# A nanobody against the helical face of a DUF1492 domain

An isoleucine lay at the centre of the modelled site on this DUF1492 domain-containing protein, on a hydrophobic stretch of helix bordered by glutamates and lysines. Mutants of a nanobody facing this surface were each compared with the best design so far. All structures were predicted, and every verdict on binding was computed from their interfaces rather than measured.

Target sequence: MTAKEYLRQLKTLDCLIKAKELEKERLISLAEKVSVSLSEKVQGGSGGGAENAIVDSVDLEKEITADIKKLVELLEEARGFINKLDNERYKAVLSMRYISDMTFETIADTMHYSLGTIHNLHARGLKEFDKVFSEKK

Starting nanobody: EVQLVESGGGLVQPGRSLTLSCAASGFLSFPPQMGWYRQAPGKQRELVAAISSSGTNYADSVKGRFTISRDNAKNSIYLQMNSLRPEDTALYYCARVSRNHGRWVAFYWGQGTQVTVSS

Folding the sequences together gives this model.
């Protein structure tokens, strides 16, 4: 796994967690609607849609919790690698980009640099990060 | 190994106060987001209070009575519980949490400390 792939997984995992949260909310909403419909019917014979949605939502909550744990631990590990860099500007740019999930435009505004300077610091910071990451991995 | 160790629980009379403590160890650094949960008999575990760099958050049932705080030098969080009521009776858990997409999610737990409020 390259250093860039390592850092990109932080955003990918965060997006996956958001997607799973939305899926869980939908399953709970569907279960509530099916449960109301079943309670209005006197006779059985309907499928197990509400029960299946409830089971799926519990399983999904376990996945979300595990993914959040993984994301938090990866963020701590990534922060540790970034803190080993010698250049404070590289530390700041990489931390804002990958730990704080800021856009390059926002980083530029925060540091009072041009967008071009931020892109240059980012590229050089990644090269230094790759040295630290490769030595530990 | 990550460990969260609660202390300070006990039996108290209504209207009295208790302070719970939680010592954290085994983390790379003391986590920025921590919380207290409780589980009353026959009920689901619920968030009581959370603390992060952006501030504190409390369950409505404890606002104004309970205060969460942290001491980074001791890797500890605390829950000051004032004006205790019988409905505060529960097993209180320290937890490592994350604020995620509008909710708190706990992913490390302590063993809990019992708080019993009765005459």
């Amino acid at each position: 796994m390259t250093a860039k792939e390592y850092l990109r997984q932080l955003k990918t995992l965060d997006c996956l967690i958001k997607a799973k949260e939305l899926e869980k909310e939908r399953l709970i909403s569907l279960a509530e609607k099916v449960s109301v419909s079943l309670s209005e019917k006197v006779q059985g014979g309907s499928g197990g849609g509400a029960e299946n949605a409830i089971v799926d939502s519990v399983d999904l909550e376990k996945e979300i919790t595990a993914d959040i744990k993984k994301l938090v631990e990866l963020l701590e590990e990534a922060r540790g690698f970034i803190n080993k860099l010698d250049n404070e500007r590289y530390k700041a740019v990489l931390s804002m980009r990958y730990i704080s999930d800021m856009t390059f435009e926002t980083i530029a505004d925060t540091m009072h640099y041009s967008l071009g300077t931020i892109h240059n610091l980012h590229a050089r910071g990644l090269k230094e990060f790759d040295k630290v990451f490769s030595e530990k991995k | 190994e990550v460990q969260l160790v609660e202390s300070g629980g006990g039996l108290v009379q209504p209207g009295r106060s208790l302070t719970l403590s939680c010592a954290a160890s085994g983390f790379l650094s003391f986590p920025p987001q921590m919380g207290w949960y409780r589980q009353a008999p026959g009920k689901q575990r619920e968030l009581v209070a959370a603390i992060s760099s952006s501030g504190t958050n409390y369950a409505d049932s404890v606002k104004g009575r309970f205060t969460i705080s942290r001491d980074n030098a001791k890797n500890s969080i605390y829950l000051q519980m004032n004006s205790l009521r019988p409905e505060d009776t529960a097993l209180y858990y320290c937890a490592r949490v994350s604020r995620n997409h509008g909710r708190w999610v706990a992913f490390y737990w302590g063993q809990g400390t019992q708080v019993t409020v009765s005459s």

Residues are numbered sequentially along each chain, not by an antibody scheme. In the starting model, the binder's CDR3 loop surrounded the central isoleucine, Ile68, with Asn100, Val105 and Phe107. Binder Arg96 formed a salt bridge with target Glu76, while binder Arg103 paired with target Glu21 and Glu61.

## The polar residues of CDR3 and the CDR1 flank

The first mutant, Asn100→Tyr/His101→Ser, replaced an asparagine that hydrogen-bonded to target Glu21 and lay against Ile68, and a histidine that rested on target Lys18. It ranked lower than the start. No reliable binding pose emerged, perhaps because tyrosine crowded the site or serine was too short to replace the histidine ring.

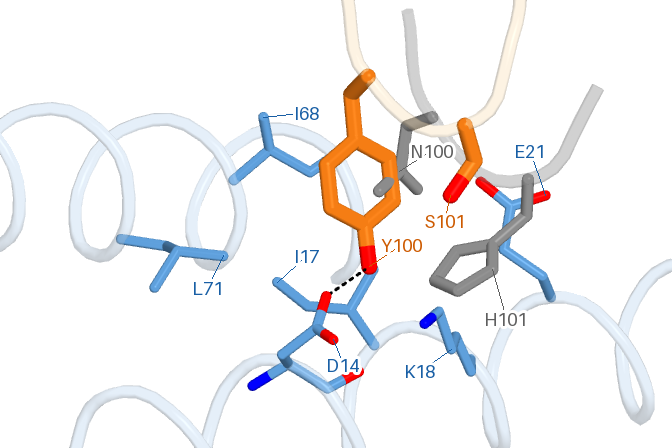
Asn100→Tyr/His101→Ser, with old side chains in gray, new ones in orange, and target residues including Lys18, Glu21 and Ile68 in blue. Only one of the repeated predictions is pictured each time, with dashes for its possible hydrogen bonds; the text follows the consensus of the predictions, so the two can differ.

Leu28→Thr changed a CDR1 residue that had no persistent contact with the target. The modelled interface improved, and the mutation was carried forward. The threonine only grazed target Glu76; a small polar side chain may have suited this charged margin better than leucine.

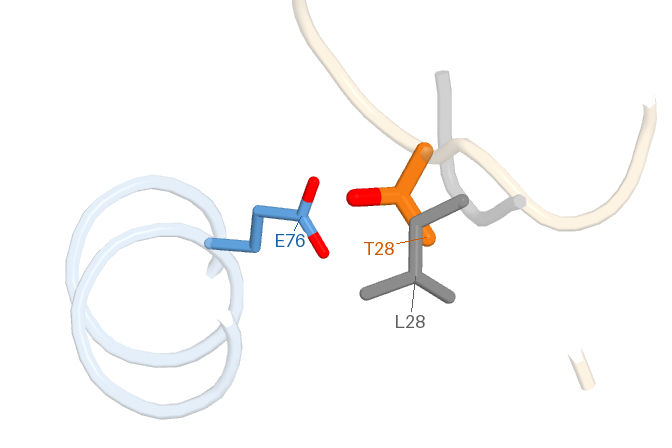
Leu28→Thr beside target Glu76.

Pro31→Asn altered another CDR1 position without a steady partner. The ranking was essentially unchanged, and proline stayed. The asparagine found no partner either. Elsewhere, binder Thr28 and His101 gained hydrogen bonds to target Glu76 and Asp14, respectively, while binder Asn100 lost its bond to target Glu21, changes that may have offset one another.

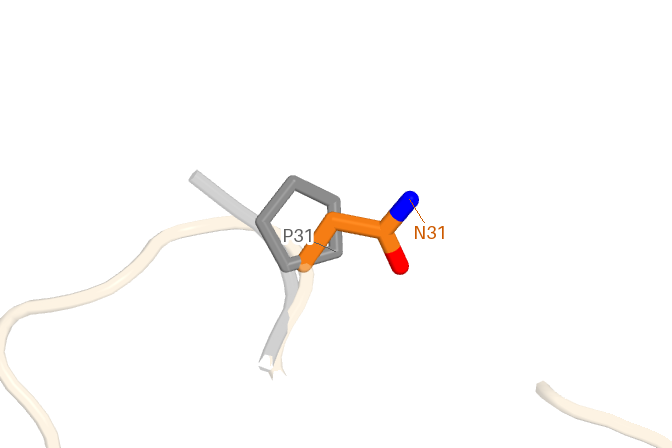
Pro31→Asn, with no target residue near enough to be drawn.

Asn100→Tyr/His101→Ser was then made in the Thr28 design, where both original residues touched target Glu21 in addition to Ile68 or Lys18. The predicted loss was large. Again the nanobody could not be placed with confidence, suggesting that at least one of the original side chains helped seat the loop.

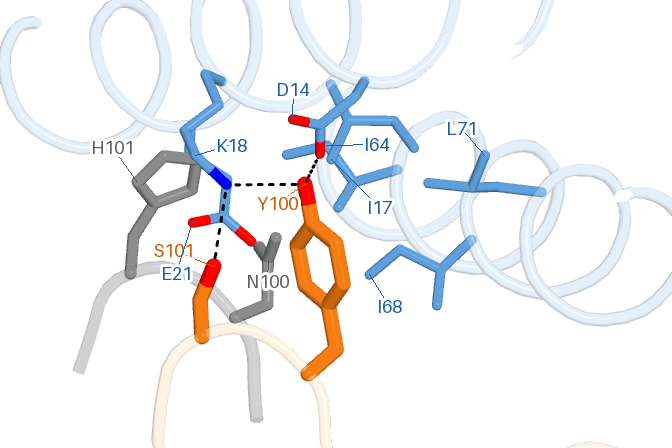
Asn100→Tyr/His101→Ser among target Asp14, Lys18, Glu21 and Ile68.

Ser29→Thr added a methyl group to a CDR1 residue that brushed target Arg79 and Asn83. This mutant ranked level with the best design so far and was not retained. The threonine made no lasting contact, so the serine's faint contacts probably contributed little.

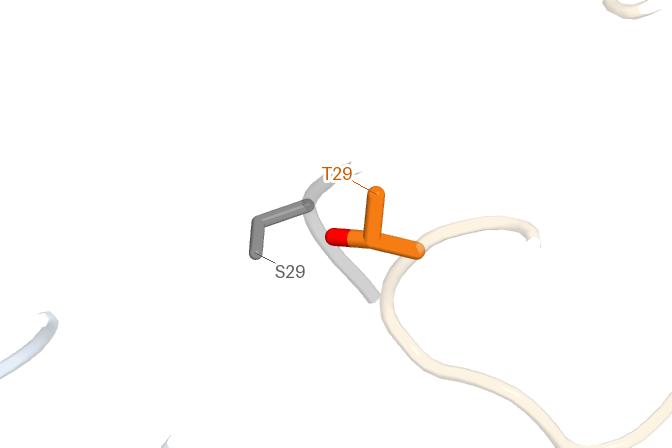
Ser29→Thr, with the old binder superimposed on the new pose and no target residue within drawing range.

## The hydrophobic centre and its charged borders

Phe30→Gly/Phe107→Glu removed two aromatic rings, the first lying against target Arg79 and the second covering target Ile68, Lys69 and Val72. The modelled interface deteriorated sharply, leaving no dependable pose. A carboxylate would be costly to bury against isoleucine and valine, although this mutant alone could not separate that effect from the loss of Phe30.

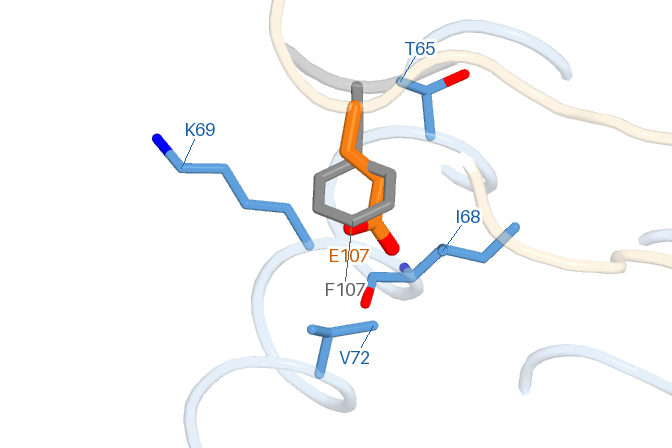
Phe107→Glu overlaid on the earlier pose, with target Thr65, Ile68, Lys69 and Val72.

In Ser98→Ile/Tyr108→Gln, the original serine just reached target Ile68, while the tyrosine leaned on target Lys69 and hydrogen-bonded to Glu73. The pair ranked far lower, and its placement was uncertain. A β-branched isoleucine may have fitted the loop poorly, or glutamine may have failed to replace the support of the tyrosine ring.

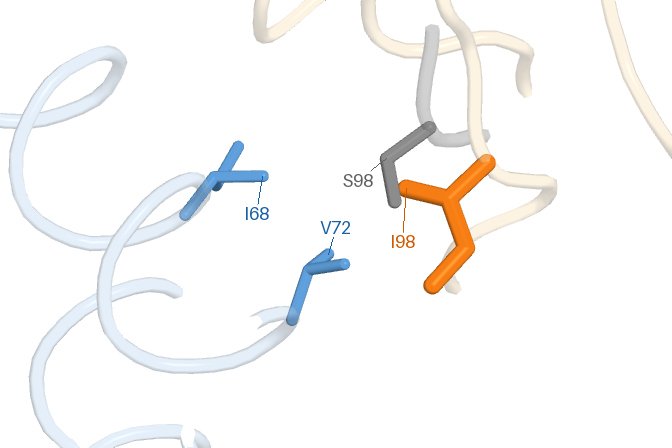
Ser98→Ile near target Ile68 and Val72.

Arg96→Tyr exchanged the CDR3 arginine that paired with target Glu76 for a neutral aromatic residue. This single mutation was predicted to diminish binding greatly. With no credible complex to inspect, the simplest inference was that the salt bridge helped anchor the loop, though the ring may also have been hard to accommodate.

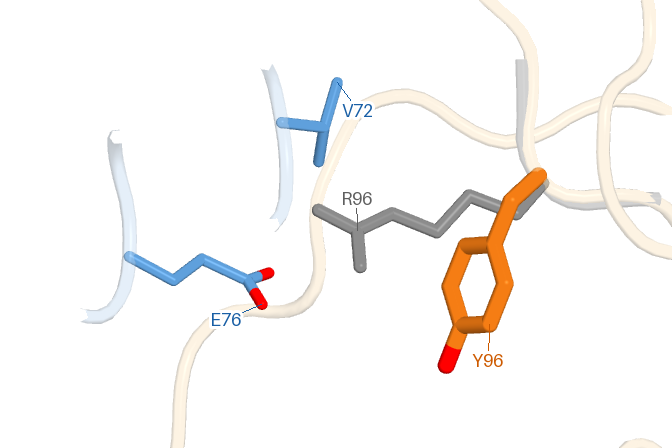
Arg96→Tyr overlaid on the earlier pose, with target Val72 and Glu76.

Thr28→Gln/Val105→Ile lengthened both the threonine that skimmed target Glu76 and the valine seated on target Thr65 and Ile68. The result was a predicted loss. Isoleucine kept the valine's partners, and glutamine lightly touched target Glu76 and Glu77, so the contacts did not explain the decline.

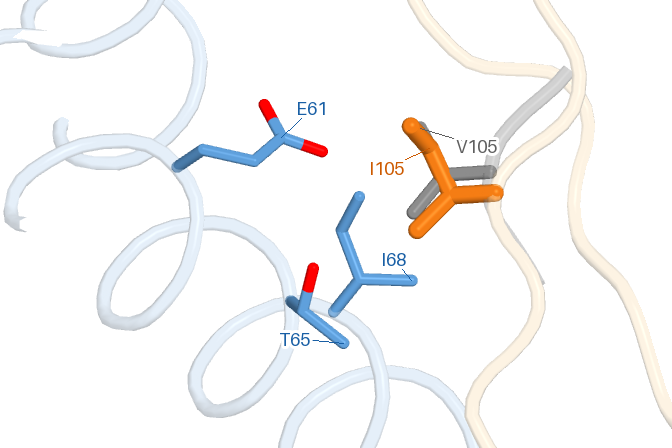
Val105→Ile with target Glu61, Thr65 and Ile68.

Ser98→His/Arg103→Tyr replaced the serine at the edge of target Ile68 and the arginine that bridged target Glu21 and Glu61, close to the like charge of Lys24. The mutant ranked far below the best design so far and had no well-defined pose. Losing the salt bridges plausibly outweighed any relief of repulsion from the lysine, but the histidine could also have contributed.

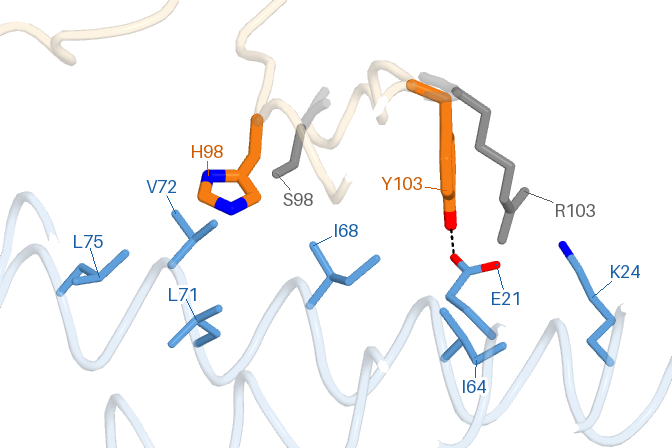
Ser98→His/Arg103→Tyr among target residues including Glu21, Lys24, Ile68 and Val72.

Ser29→Ala/Phe107→Ala trimmed the serine near target Arg79 and Asn83 and the ring spanning target Ile68, Lys69 and Val72. A large predicted loss followed, with no trustworthy arrangement of the two chains. Because position 29 had tolerated threonine, lost hydrophobic cover at position 107 was the likelier cause, though it was not isolated.

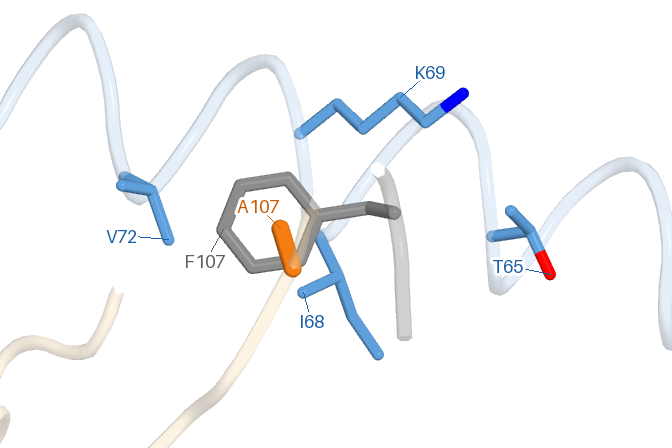
Phe107→Ala facing target Thr65, Ile68, Lys69 and Val72.

Phe30→Tyr/His101→Trp enlarged the ring against target Arg79 and the one against target Lys18 and Glu21. The modelled interface deteriorated severely, and no pose could be assigned with confidence. Tryptophan may have been too bulky for the histidine's place, although an effect of the new hydroxyl at position 30 could not be excluded.

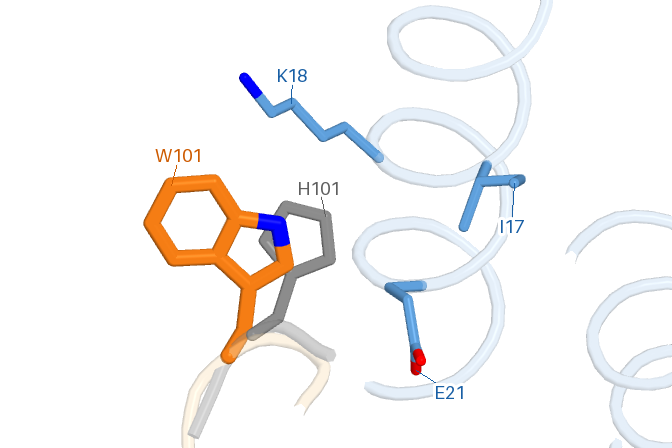
His101→Trp overlaid on the earlier pose, with target Ile17, Lys18 and Glu21.

## The first half of CDR3 and the neighbouring loops

Arg99→Tyr, made in the design that still carried only Leu28→Thr, changed a CDR3 residue with no stable target contact. It was predicted to boost binding and was kept. The tyrosine did not engage the target either, but binder His101 gained hydrogen bonds to target Asp14, including its backbone, and settled against Ile17, while binder Asn100 lost its bond to target Glu21. The benefit was probably indirect, perhaps arising from the shape of the loop.

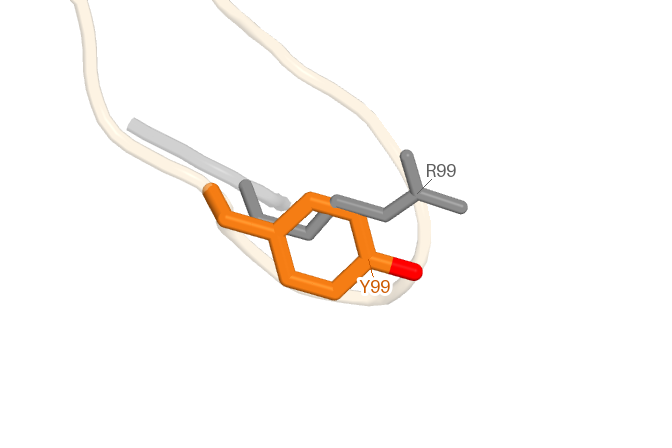
Arg99→Tyr, with no target residue close enough to appear.

Ser54→Gly/Ser98→Tyr combined a mutation in CDR2, at a serine without a regular partner, with one at the serine that lightly touched target Ile68 and Val72. The mutant ranked higher and became the best design so far. Gly54 made no steady contact, whereas Tyr98 spread across target Ile68, Leu71, Val72 and Leu75. Binder Asn100 regained its hydrogen bond to target Glu21, binder Arg103 lost its packing against that glutamate, and binder His101 released target Ile17 and the Asp14 backbone. Fuller coverage of the hydrophobic patch was the likely reason for the gain, though the glycine may have played a part.

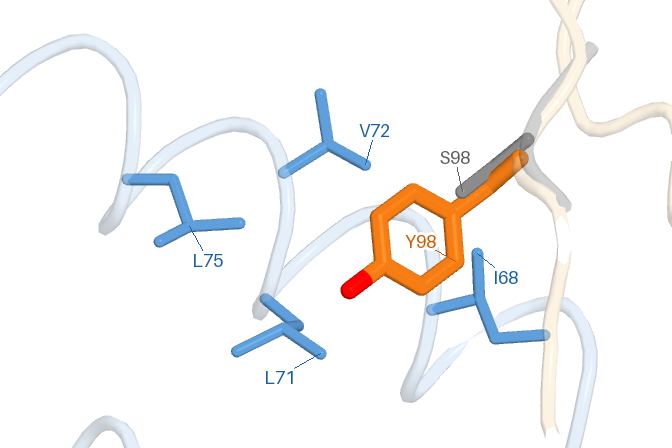
Ser98→Tyr with target Ile68, Leu71, Val72 and Leu75.

Arg96→Lys/Arg103→His altered the arginine paired with target Glu76 and the one paired with target Glu21 and Glu61. Predicted binding diminished greatly, and the complex had no convincing pose. Lysine keeps the charge but lacks arginine's broad hydrogen-bonding group, and histidine is shorter and mostly neutral, so either mutation could have weakened the pairing with the glutamates.

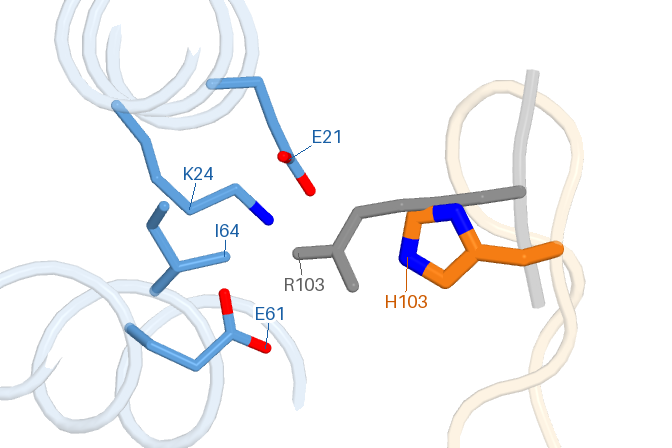
Arg103→His with target Glu21, Lys24, Glu61 and Ile64.

Phe30→Gly was next made alone, in a design whose Phe30 no longer contacted the target consistently. The ranking held steady, and phenylalanine was retained. Glycine likewise touched nothing persistently. This pointed to Phe107→Glu as the damaging half of the earlier double mutant, with the caveat that Phe30 had then rested on target Arg79.

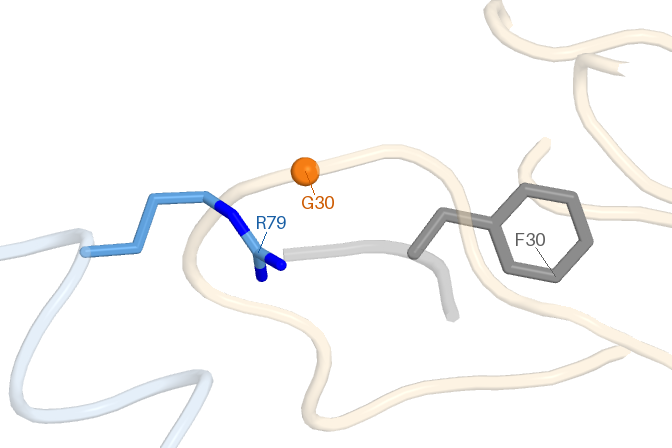
Phe30→Gly near target Arg79, with the old binder superimposed on the new pose.

Pro31→Asn was repeated in this later design, where the proline still lacked a target partner. There was no appreciable predicted gain or loss, and the mutation was set aside. The asparagine remained unengaged, and a regained contact between binder Tyr108 and target Lys69 apparently added little.

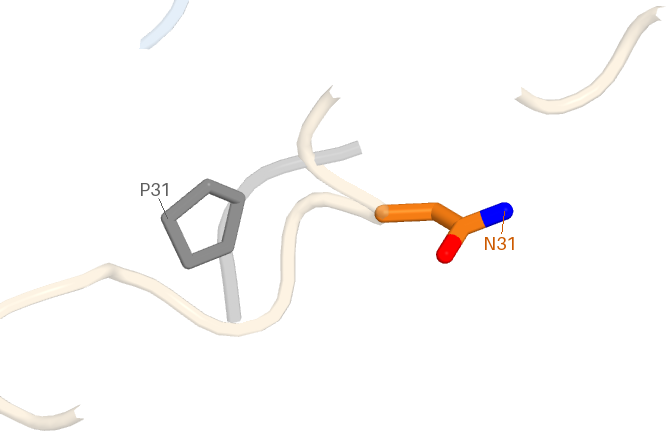
Pro31→Asn, with the old binder superimposed on the new pose and no target residue near enough to show.

Tyr98→Leu put an aliphatic side chain in place of the ring covering target Ile68, Leu71, Val72 and Leu75. The two designs ranked about equally, so tyrosine stayed. Leucine reached only Ile68 and Val72. Meanwhile, binder Asn100 switched its hydrogen bond from target Glu21 to Asp14, and binder His101 recovered its contacts with target Ile17 and the Asp14 backbone. Either partial coverage of the patch sufficed, or these adjustments compensated for it.

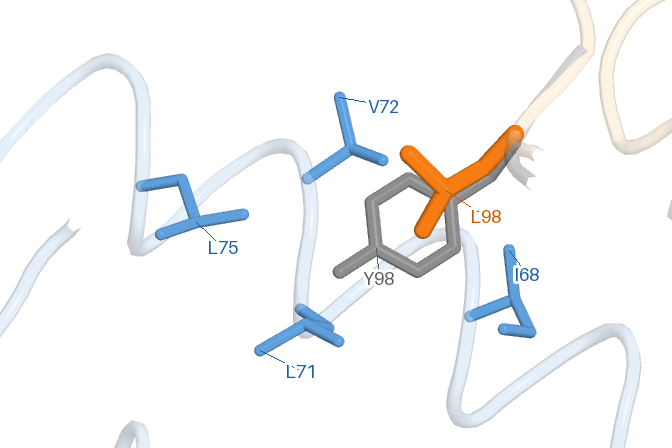
Tyr98→Leu with target Ile68, Leu71, Val72 and Leu75.

## The interface as a whole

The best design overall carried Leu28→Thr/Ser54→Gly/Ser98→Tyr/Arg99→Tyr. It ranked far higher than the start, and its interface was predicted with moderate confidence.

Final nanobody: EVQLVESGGGLVQPGRSLTLSCAASGFTSFPPQMGWYRQAPGKQRELVAAISSGGTNYADSVKGRFTISRDNAKNSIYLQMNSLRPEDTALYYCARVYYNHGRWVAFYWGQGTQVTVSS

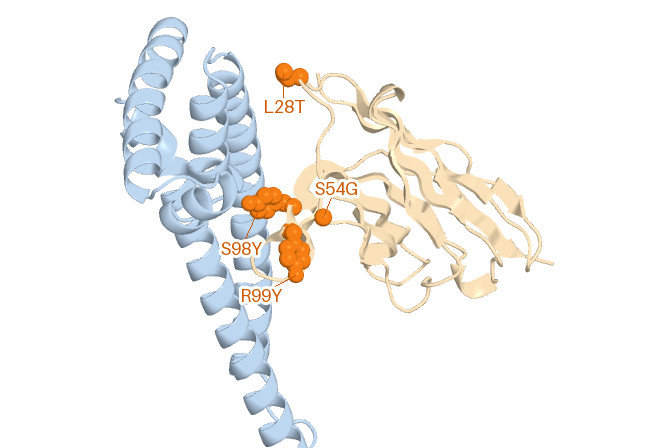
The final complex, with the target in pale blue, the binder in pale orange and the side chains that differ from the start as orange spheres.

The predictions favored a CDR3 with a hydrophobic centre held between positive charges. At the centre, binder Phe107 covered target Ile68, Lys69 and Val72, binder Val105 met target Thr65 and Ile68, and either tyrosine or leucine served at binder position 98. On the flanks, arginine was preferred at position 96, facing target Glu76, and at position 103, facing target Glu21 and Glu61. Binder Asn100 and His101 supplied modestly sized polar groups for the surface around target Asp14, Lys18 and Glu21. Away from the main contacts, the models preferred threonine to leucine at binder position 28 and tyrosine to arginine at 99, and were indifferent to the single mutations tried at 29 to 31.

The clearest thing to avoid was replacing Arg96 with a neutral ring. On the less direct evidence of double mutants, the predictions also disfavored a small or acidic residue at binder position 107, the loss of arginine at 103, and bulkier aromatic rings at 100 or 101.